# Tuning a minibinder against a DUF6924 protein

The target is a DUF6924 domain-containing protein from Planctomycetia: MSHDSGDVSAHDPWVIRTFKDRPELWASLKQRISAPVGSYGFLANVKYVEDPKYYGLSDIDLVHALPADYPGGFVFAATGETSPDDEDIVTLHYFYPNSTNAADYDRPPSAVPADELQSVRHLPHVVQELENNLSIANIDMEDVHNGVPADGIYRGIDL

The starting design is a helical minibinder of 92 residues: MSEYDGWSDEELLARFREVRAELREAVEELRANPDDPTKAELLRVALAALSIVTAAVRNLERGQIRPSKKPLVREALANAVAIVRSLRDRLR

Modelled complex:
């Protein structure tokens, strides 16, 4: 009997630390990503990953380094980057195929073409919105891109 | 194949609001019993469903649902209804 039938955590996307120094920043980012959002206290359901093999990887190299059985088609990277206004940045990497070729839907993350990767910089609290809504297409990448302001940082649906 | 095929945006919005209210009640009940690990998993599921439904209500209220997304919106509603029914059964 598989315990996965009642355990939704097996499908949680990852938040991956991609910077090696500043352990207090990583701790702070995890707290802010995990913090309840809004009046009803919505939560991001994610797994936090620390492994030195992910440090310093670029967008596509990070996706290619994911395990072959990685759940779903998106991942979050904590890069240690800040905006000009000193806001900490998390980056969404979305790599679900948009293709009529059925073989593309069986490919592992290591086979994702760079030109099919969509990456969006966003604030830490926005992980909750993206995690809750992207996997079921309640929000899609067109919605996200349309919401990116001139400074290039997505801040969520009018929050 | 969805029972919501052919529903107008107004009909979808009304149903999402009903489901949102039911999920809010379930979340409040689950929070009143925080020490039960079975309730913690149910709370996680209920909060995720409530977030989805809340975003759908906001998008419908603003007229921000593209026609190409309507089948996915109907599917999200059907899934949220199923979650509410499961939560009701487990909270009894």
């Amino acid at each position: 009997m598989s315990h996965d039938s009642g355990d939704v955590s097996a499908h949680d996307p990852w938040v991956i630390r991609t910077f090696k120094d500043r352990p207090e920043l990583w701790a702070s980012l995890k707290q802010r990503i995990s913090a309840p959002v809004g009046s009803y206290g919505f939560l991001a359901n994610v797994k936090y990953v620390e492994d030195p093999k992910y440090y310093g990887l670029s967008d596509i190299d990070l996706v290619h380094a994911l395990p072959a059985d990685y759940p779903g088609g998106f991942v979050f990277a904590a890069t240690g980057e800040t905006s000009p206004d000193d806001e900490d940045i998390v980056t969404l990497h979305y790599f679900y195929p948009n293709s009529t070729n059925a073989a593309d839907y069986d490919r592992p993350p290591s086979a994702v073409p760079a030109d099919e990767l969509q990456s969006v910089r966003h604030l830490p609290h926005v992980v909750q919105e993206l995690e809750n809504n992207l996997s079921i297409a309640n929000i899609d990448m067109e919605d996200v891109h349309n919401g990116v302001p001139a400074d290039g940082i997505y801040r969520g649906i009018d929050l | 194949m969805s029972e919501y095929d052919g529903w107008s945006d107004e009909e979808l919005l009304a149903r999402f609001r009903e489901v949102r209210a039911e999920l809010r009640e379930a979340v409040e009940e689950l929070r009143a019993n925080p020490d039960d690990p079975t309730k913690a998993e149910l709370l996680r599921v209920a909060l995720a469903a409530l977030s989805i439904v809340t975003a759908a209500v906001r998008n419908l209220e603003r007229g921000q649902i593209r026609p190409s997304k309507k089948p996915l919106v109907r599917e999200a509603l059907a899934n949220a209804v199923a979650i509410v029914r499961s939560l009701r059964d487990r909270l009894r």

On the target, the site includes a largely hydrophobic loop carrying Tyr40, Gly41, Phe42 and Leu43, with Asp12 and Asn45 nearby. It also takes in a stretch from Gln128 to Asn138, an acidic cluster of Asp140, Glu142 and Asp143, and the tail, Ile157 to Leu159. The binder meets it mainly with helix 2, supported by helices 1 and 3 and by Arg66, a loop residue that forms salt bridges with the acidic cluster.

Nothing here has been measured: all structures and outcomes are computed.

1. Does R58P make the binder hold the target less well than the starting design does? Prediction: Yes, much less well. The binder's Arg58, in helix 2, rests against target Asp158 and hydrogen bonds to its backbone. With proline there, no reliable binding arrangement emerges. Proline cannot donate that bond and tends to disrupt helices, so either effect could be responsible.

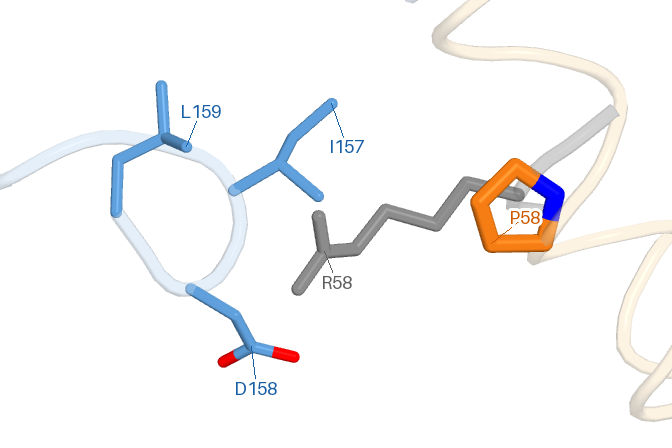
R58P laid onto the earlier pose near target Ile157, Asp158 and Leu159, with the old side chain gray, the new one orange and target residues blue. Each close-up shows one of several predicted models, with close polar atoms joined by dashes; some don't hold up in repeat predictions, and the text doesn't count them.

2. Is there any binding benefit from R31Q? Prediction: None; it is a serious liability. From helix 1, the binder's Arg31 hydrogen bonds to the backbone of target Tyr40 and Gly41. The glutamine variant cannot be placed on the target with confidence. Glutamine can donate hydrogen bonds too, but may lack the reach or charge to hold this loop.

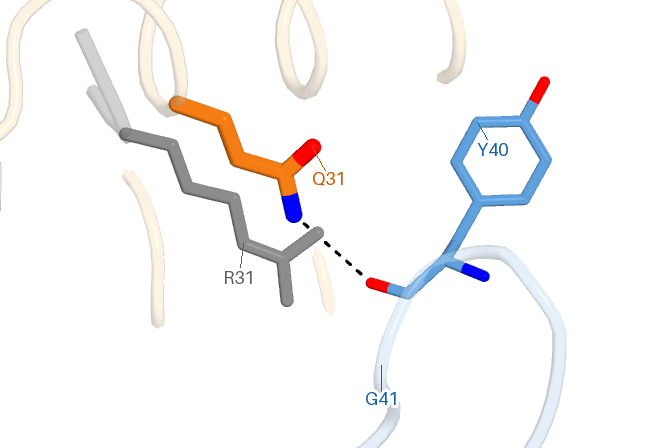
R31Q beside target Tyr40 and Gly41.

3. With R44N/R62M, is binding tightened or loosened? Prediction: Loosened considerably, by the look of it. Both positions lie in binder helix 2. Arg44 forms a salt bridge with target Asp12, hydrogen bonds to Asn45 and touches Val8, while Arg62 has no lasting contact. The variant's position on the target is uncertain. Short, neutral asparagine may be a poor substitute at 44, but the two mutations cannot be judged separately.

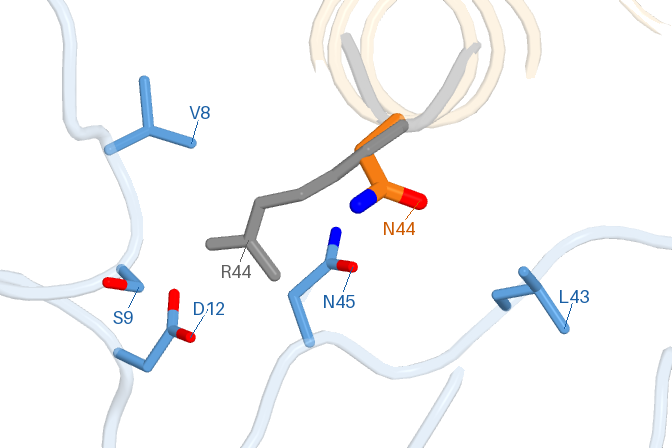
R44N laid onto the earlier pose near target Val8, Asp12 and Asn45.

4. How does L72F alter the way the binder recognises the target? Prediction: Recognition improves greatly. Leu72, in binder helix 3, sits against target Ala137, and phenylalanine keeps the same partner. Its broad ring may cover that small hydrophobic side chain more fully. Elsewhere, the binder's Arg58 gains a contact with target Leu159. L72F is carried forward in the best design so far.

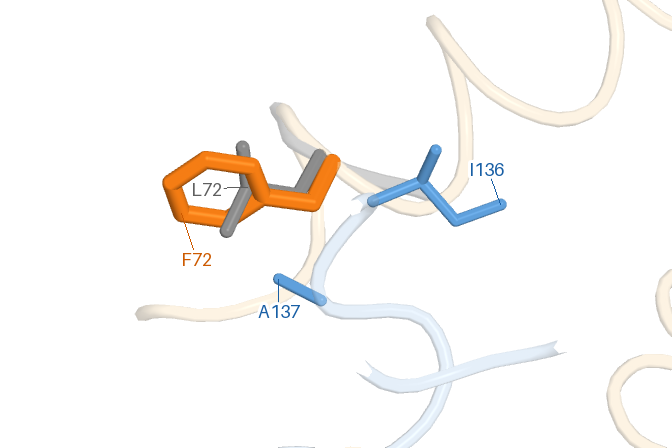
L72F beside target Ile136 and Ala137.

5. Does the W7Y variant bind more poorly than the best design so far? Prediction: No, binding is comparable. Position 7 lies in a binder loop, where neither tryptophan nor tyrosine keeps in contact with the target. Exchanging aromatic rings away from the interface seems to matter little, and Trp7 stays.

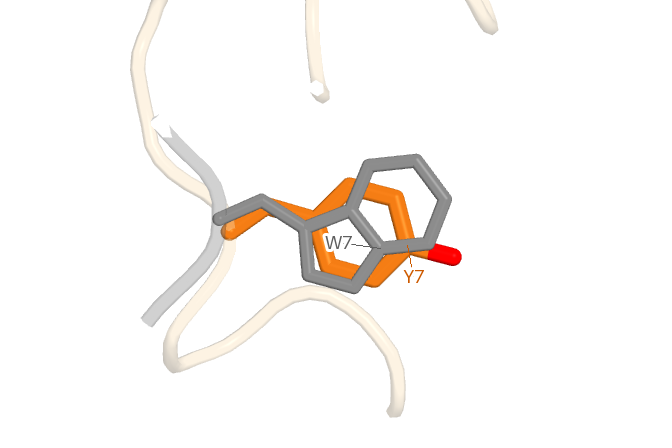
W7Y, with no target residue close enough to be drawn.

6. Does A56G bring any binding benefit? Prediction: No, it does substantial harm. Ala56, in binder helix 2, only grazes target Asn138, as does glycine. Nearby, however, the binder's Thr54 loses a contact it has with target Leu159 in the best design so far. Glycine favors helices much less than alanine does, so it may unsettle the main binding helix.

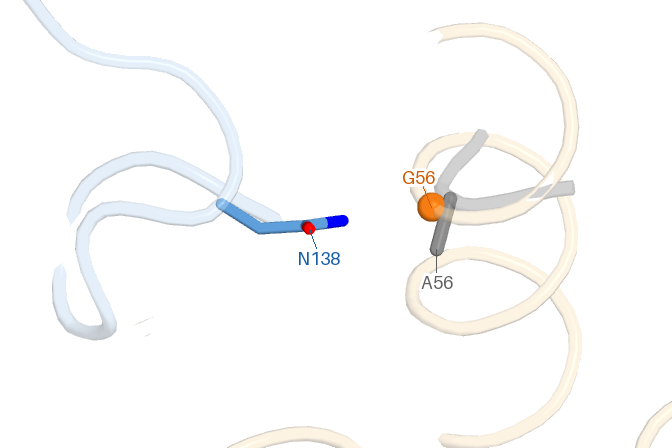
A56G beside target Asn138.

7. Does A56Q tighten or loosen binding? Prediction: It appears to loosen it. Where the binder's alanine hardly reaches target Asn138, glutamine lies against it and adds a hydrogen bond. Meanwhile, binder Arg58 loses its contact with target Leu159. Both replacements for Ala56 thus cost a contact with the target's tail, suggesting that a small, helix-friendly residue here helps seat helix 2.

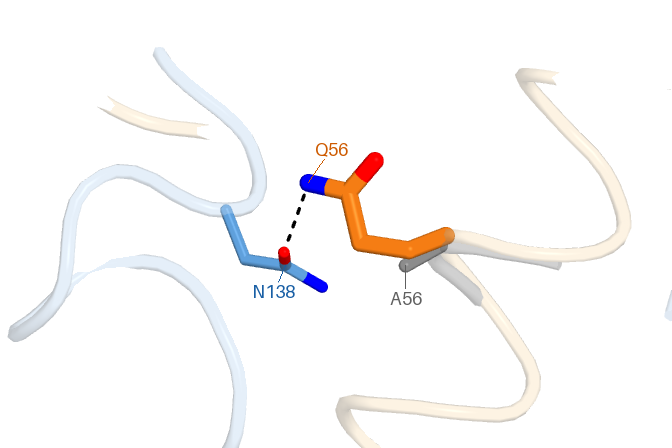
A56Q beside target Asn138.

8. What does R31E/I52Q do to recognition of the target? Prediction: Recognition worsens sharply. The binder's Arg31 hydrogen bonds to the backbone of target Tyr40. Its Ile52, in helix 2, nestles against target Ile136, Asn132 and Asn138, with a backbone hydrogen bond to the last. The variant finds no convincing fit. Glutamate cannot replace arginine as a donor, and glutamine puts a polar group beside hydrophobic Ile136, so either mutation could do damage.

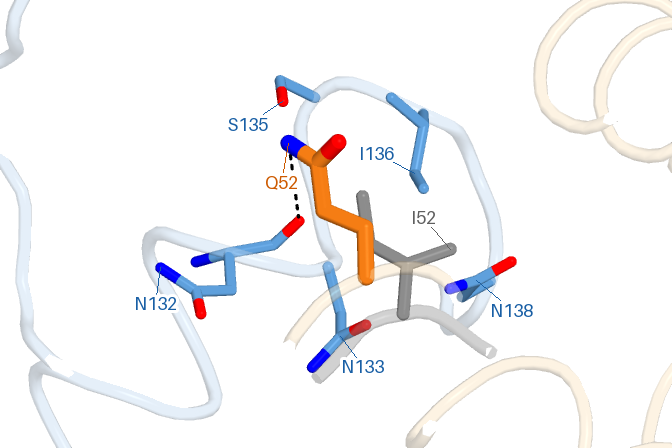
I52Q among target Asn132, Ile136 and Asn138.

9. Does the D35G/T54V variant bind more poorly than the best design so far? Prediction: No, it binds more strongly. In binder helix 2, Thr54 touches target Leu159, whereas valine also reaches Tyr40 and Phe42. The binder's Arg62 gains a hydrogen bond to the backbone of target Asp158. Replacing threonine's hydroxyl with a methyl plausibly suits the hydrophobic patch. Binder loop position 35 makes no persistent contact before or after, but glycine could help through flexibility or by removing a negative charge, so the credit cannot be assigned. Both mutations are kept.

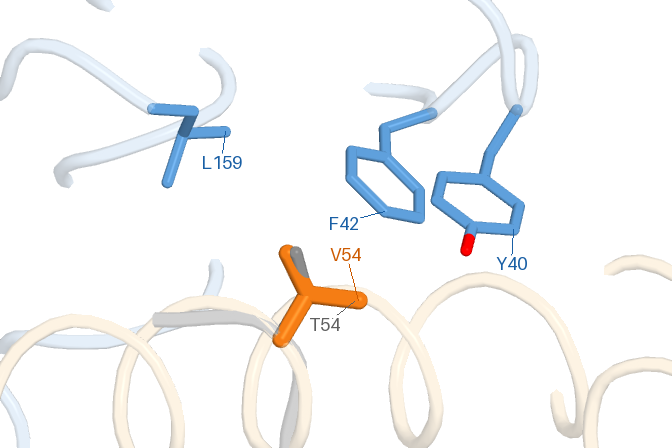
T54V among target Tyr40, Phe42 and Leu159.

10. Is anything gained in binding from R31N/K69I? Prediction: No, a great deal is lost. Lys69, in binder helix 3, forms a salt bridge with target Asp143, lies against Asp140 and hydrogen bonds to the backbone of Asn138. The variant docks differently: its Ile69 touches target Gly41, and its Asn31 loses arginine's bond to the Tyr40 backbone without finding another stable partner. Removing polar anchors from both flanking helices probably lets the binder shift, though each mutation's share is unknown.

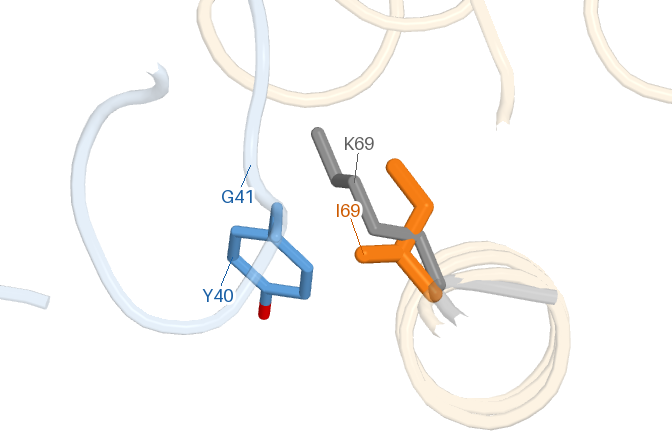
K69I near target Tyr40 and Gly41, with the old binder laid onto the new pose.

11. With L50W, is the hold on the target tighter or looser? Prediction: Much looser, it seems. Leu50, in binder helix 2, lies against the rings of target Tyr40 and Phe42. With tryptophan, there is no dependable picture of the complex. Although it is also hydrophobic, its large, rigid ring system is probably too bulky for this space.

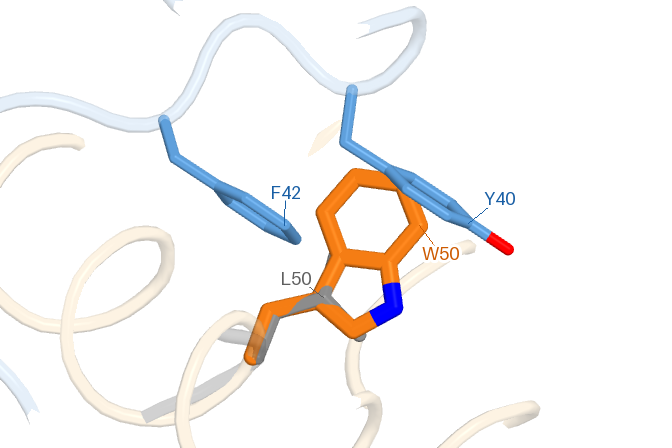
L50W laid onto the earlier pose beside target Tyr40 and Phe42.

12. How does R44K affect recognition of the target? Prediction: Recognition is essentially unchanged. Lysine gives up the binder's salt bridge to target Asp12, hydrogen bond to Asn45 and contact with Val8, and merely brushes Asn45. Binder Arg58 gains a contact with target Ile157. That gain or the retained positive charge may compensate, or arginine's bonds may simply matter less than they appear to. Arg44 stays.

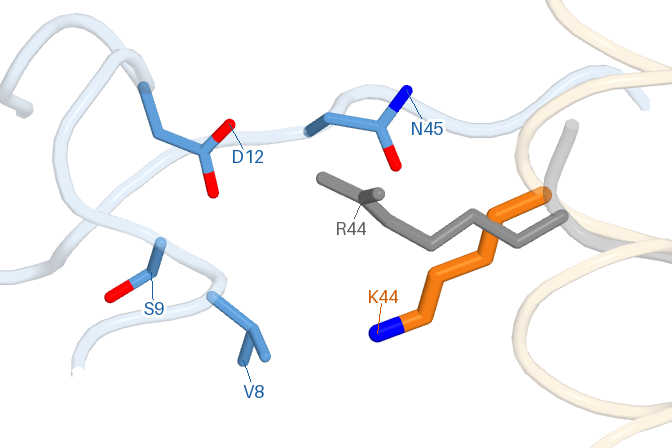
R44K near target Val8, Asp12 and Asn45.

13. Is the L47I variant a weaker binder than the best design so far? Prediction: Yes, far weaker. Leu47, in binder helix 2, rests on target Leu43, and the isoleucine variant has no well-defined place on the target. The side chains are the same size, but isoleucine branches closer to the backbone, which may spoil the fit or strain the helix.

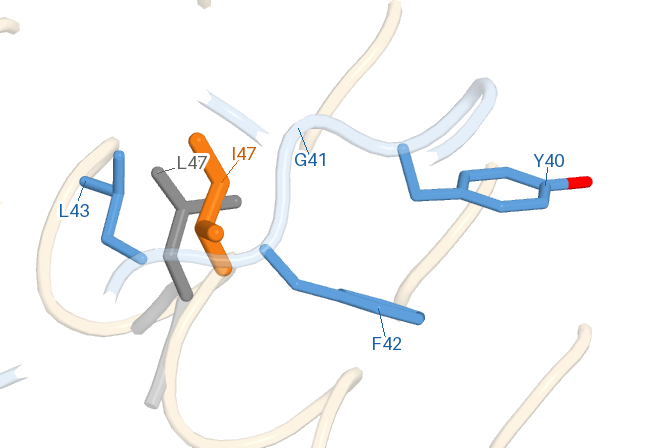
L47I beside target Tyr40, Gly41, Phe42 and Leu43.

14. Does binding benefit from L47V? Prediction: No, it suffers badly. The binder's contact between Leu47 and target Leu43 again gives way to an uncertain arrangement. Valine shares isoleucine's early branch and is shorter. Together, these trials suggest that the position needs leucine's shape as well as its hydrophobicity.

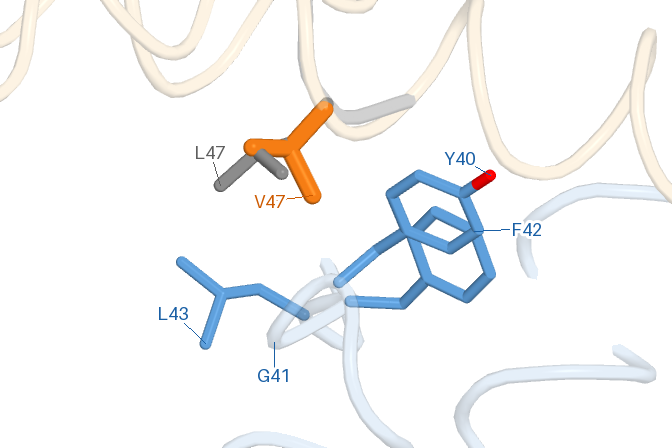
L47V laid onto the earlier pose beside target Tyr40, Gly41, Phe42 and Leu43.

15. With A21E, is binding tightened or loosened? Prediction: Tightened, by the look of it. Neither alanine nor glutamate at this position in binder helix 1 consistently touches the target, so the contacts do not explain the gain. An effect on the binder's own stability is one possibility. A21E is kept.

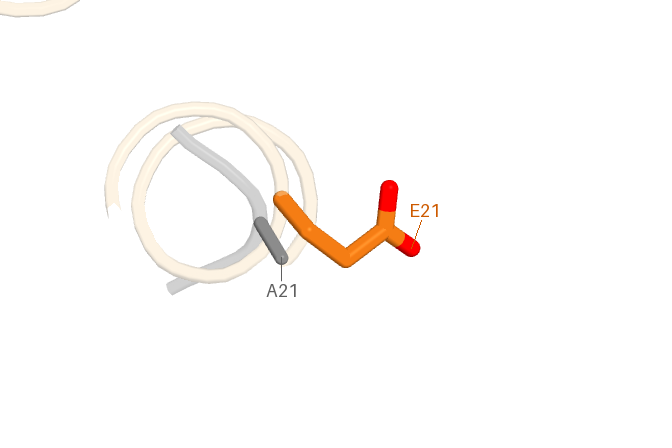
A21E, with no target residue close enough to be drawn.

The best design overall carries A21E/D35G/T54V/L72F: MSEYDGWSDEELLARFREVREELREAVEELRANPGDPTKAELLRVALAALSIVVAAVRNLERGQIRPSKKPFVREALANAVAIVRSLRDRLR

It is predicted to bind far better than the starting design, and its interface is modelled with confidence.

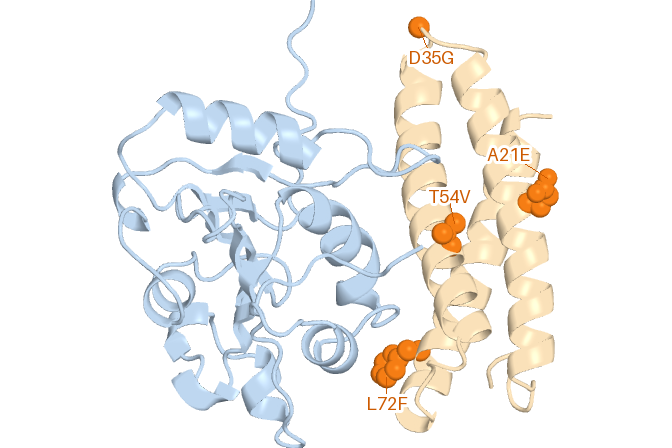
The final complex, with the target pale blue, the binder pale orange and the side chains changed by A21E/D35G/T54V/L72F as orange spheres.

So what does this target want from a binder? The predictions favor a hydrophobic face on helix 2 with closely fitting, moderately sized side chains. The binder's Leu47, Leu50 and Val54 together cover target Tyr40, Phe42, Leu43 and Leu159, although valine's benefit is seen only alongside D35G. Binder Ile52 meets target Ile136, and Ser51, which no trial changes, hydrogen bonds to target Gln128 and Asn132. On helix 3, phenylalanine at 72 is much preferred to leucine against target Ala137.

Around that face, the favored design uses long, positively charged side chains. Its Arg31, Arg58 and Arg62 hydrogen bond to the target's backbone, while Arg66 and Lys69 pair with the acidic cluster. Position 44 accepts arginine or lysine.

The predictions argue against proline at binder position 58, glycine or glutamine at 56, early branching at 47, tryptophan at 50 and shortening Arg31. They also favor judging the interface as a whole, since a variant can gain a hydrogen bond and fare worse, or lose a salt bridge and fare about the same.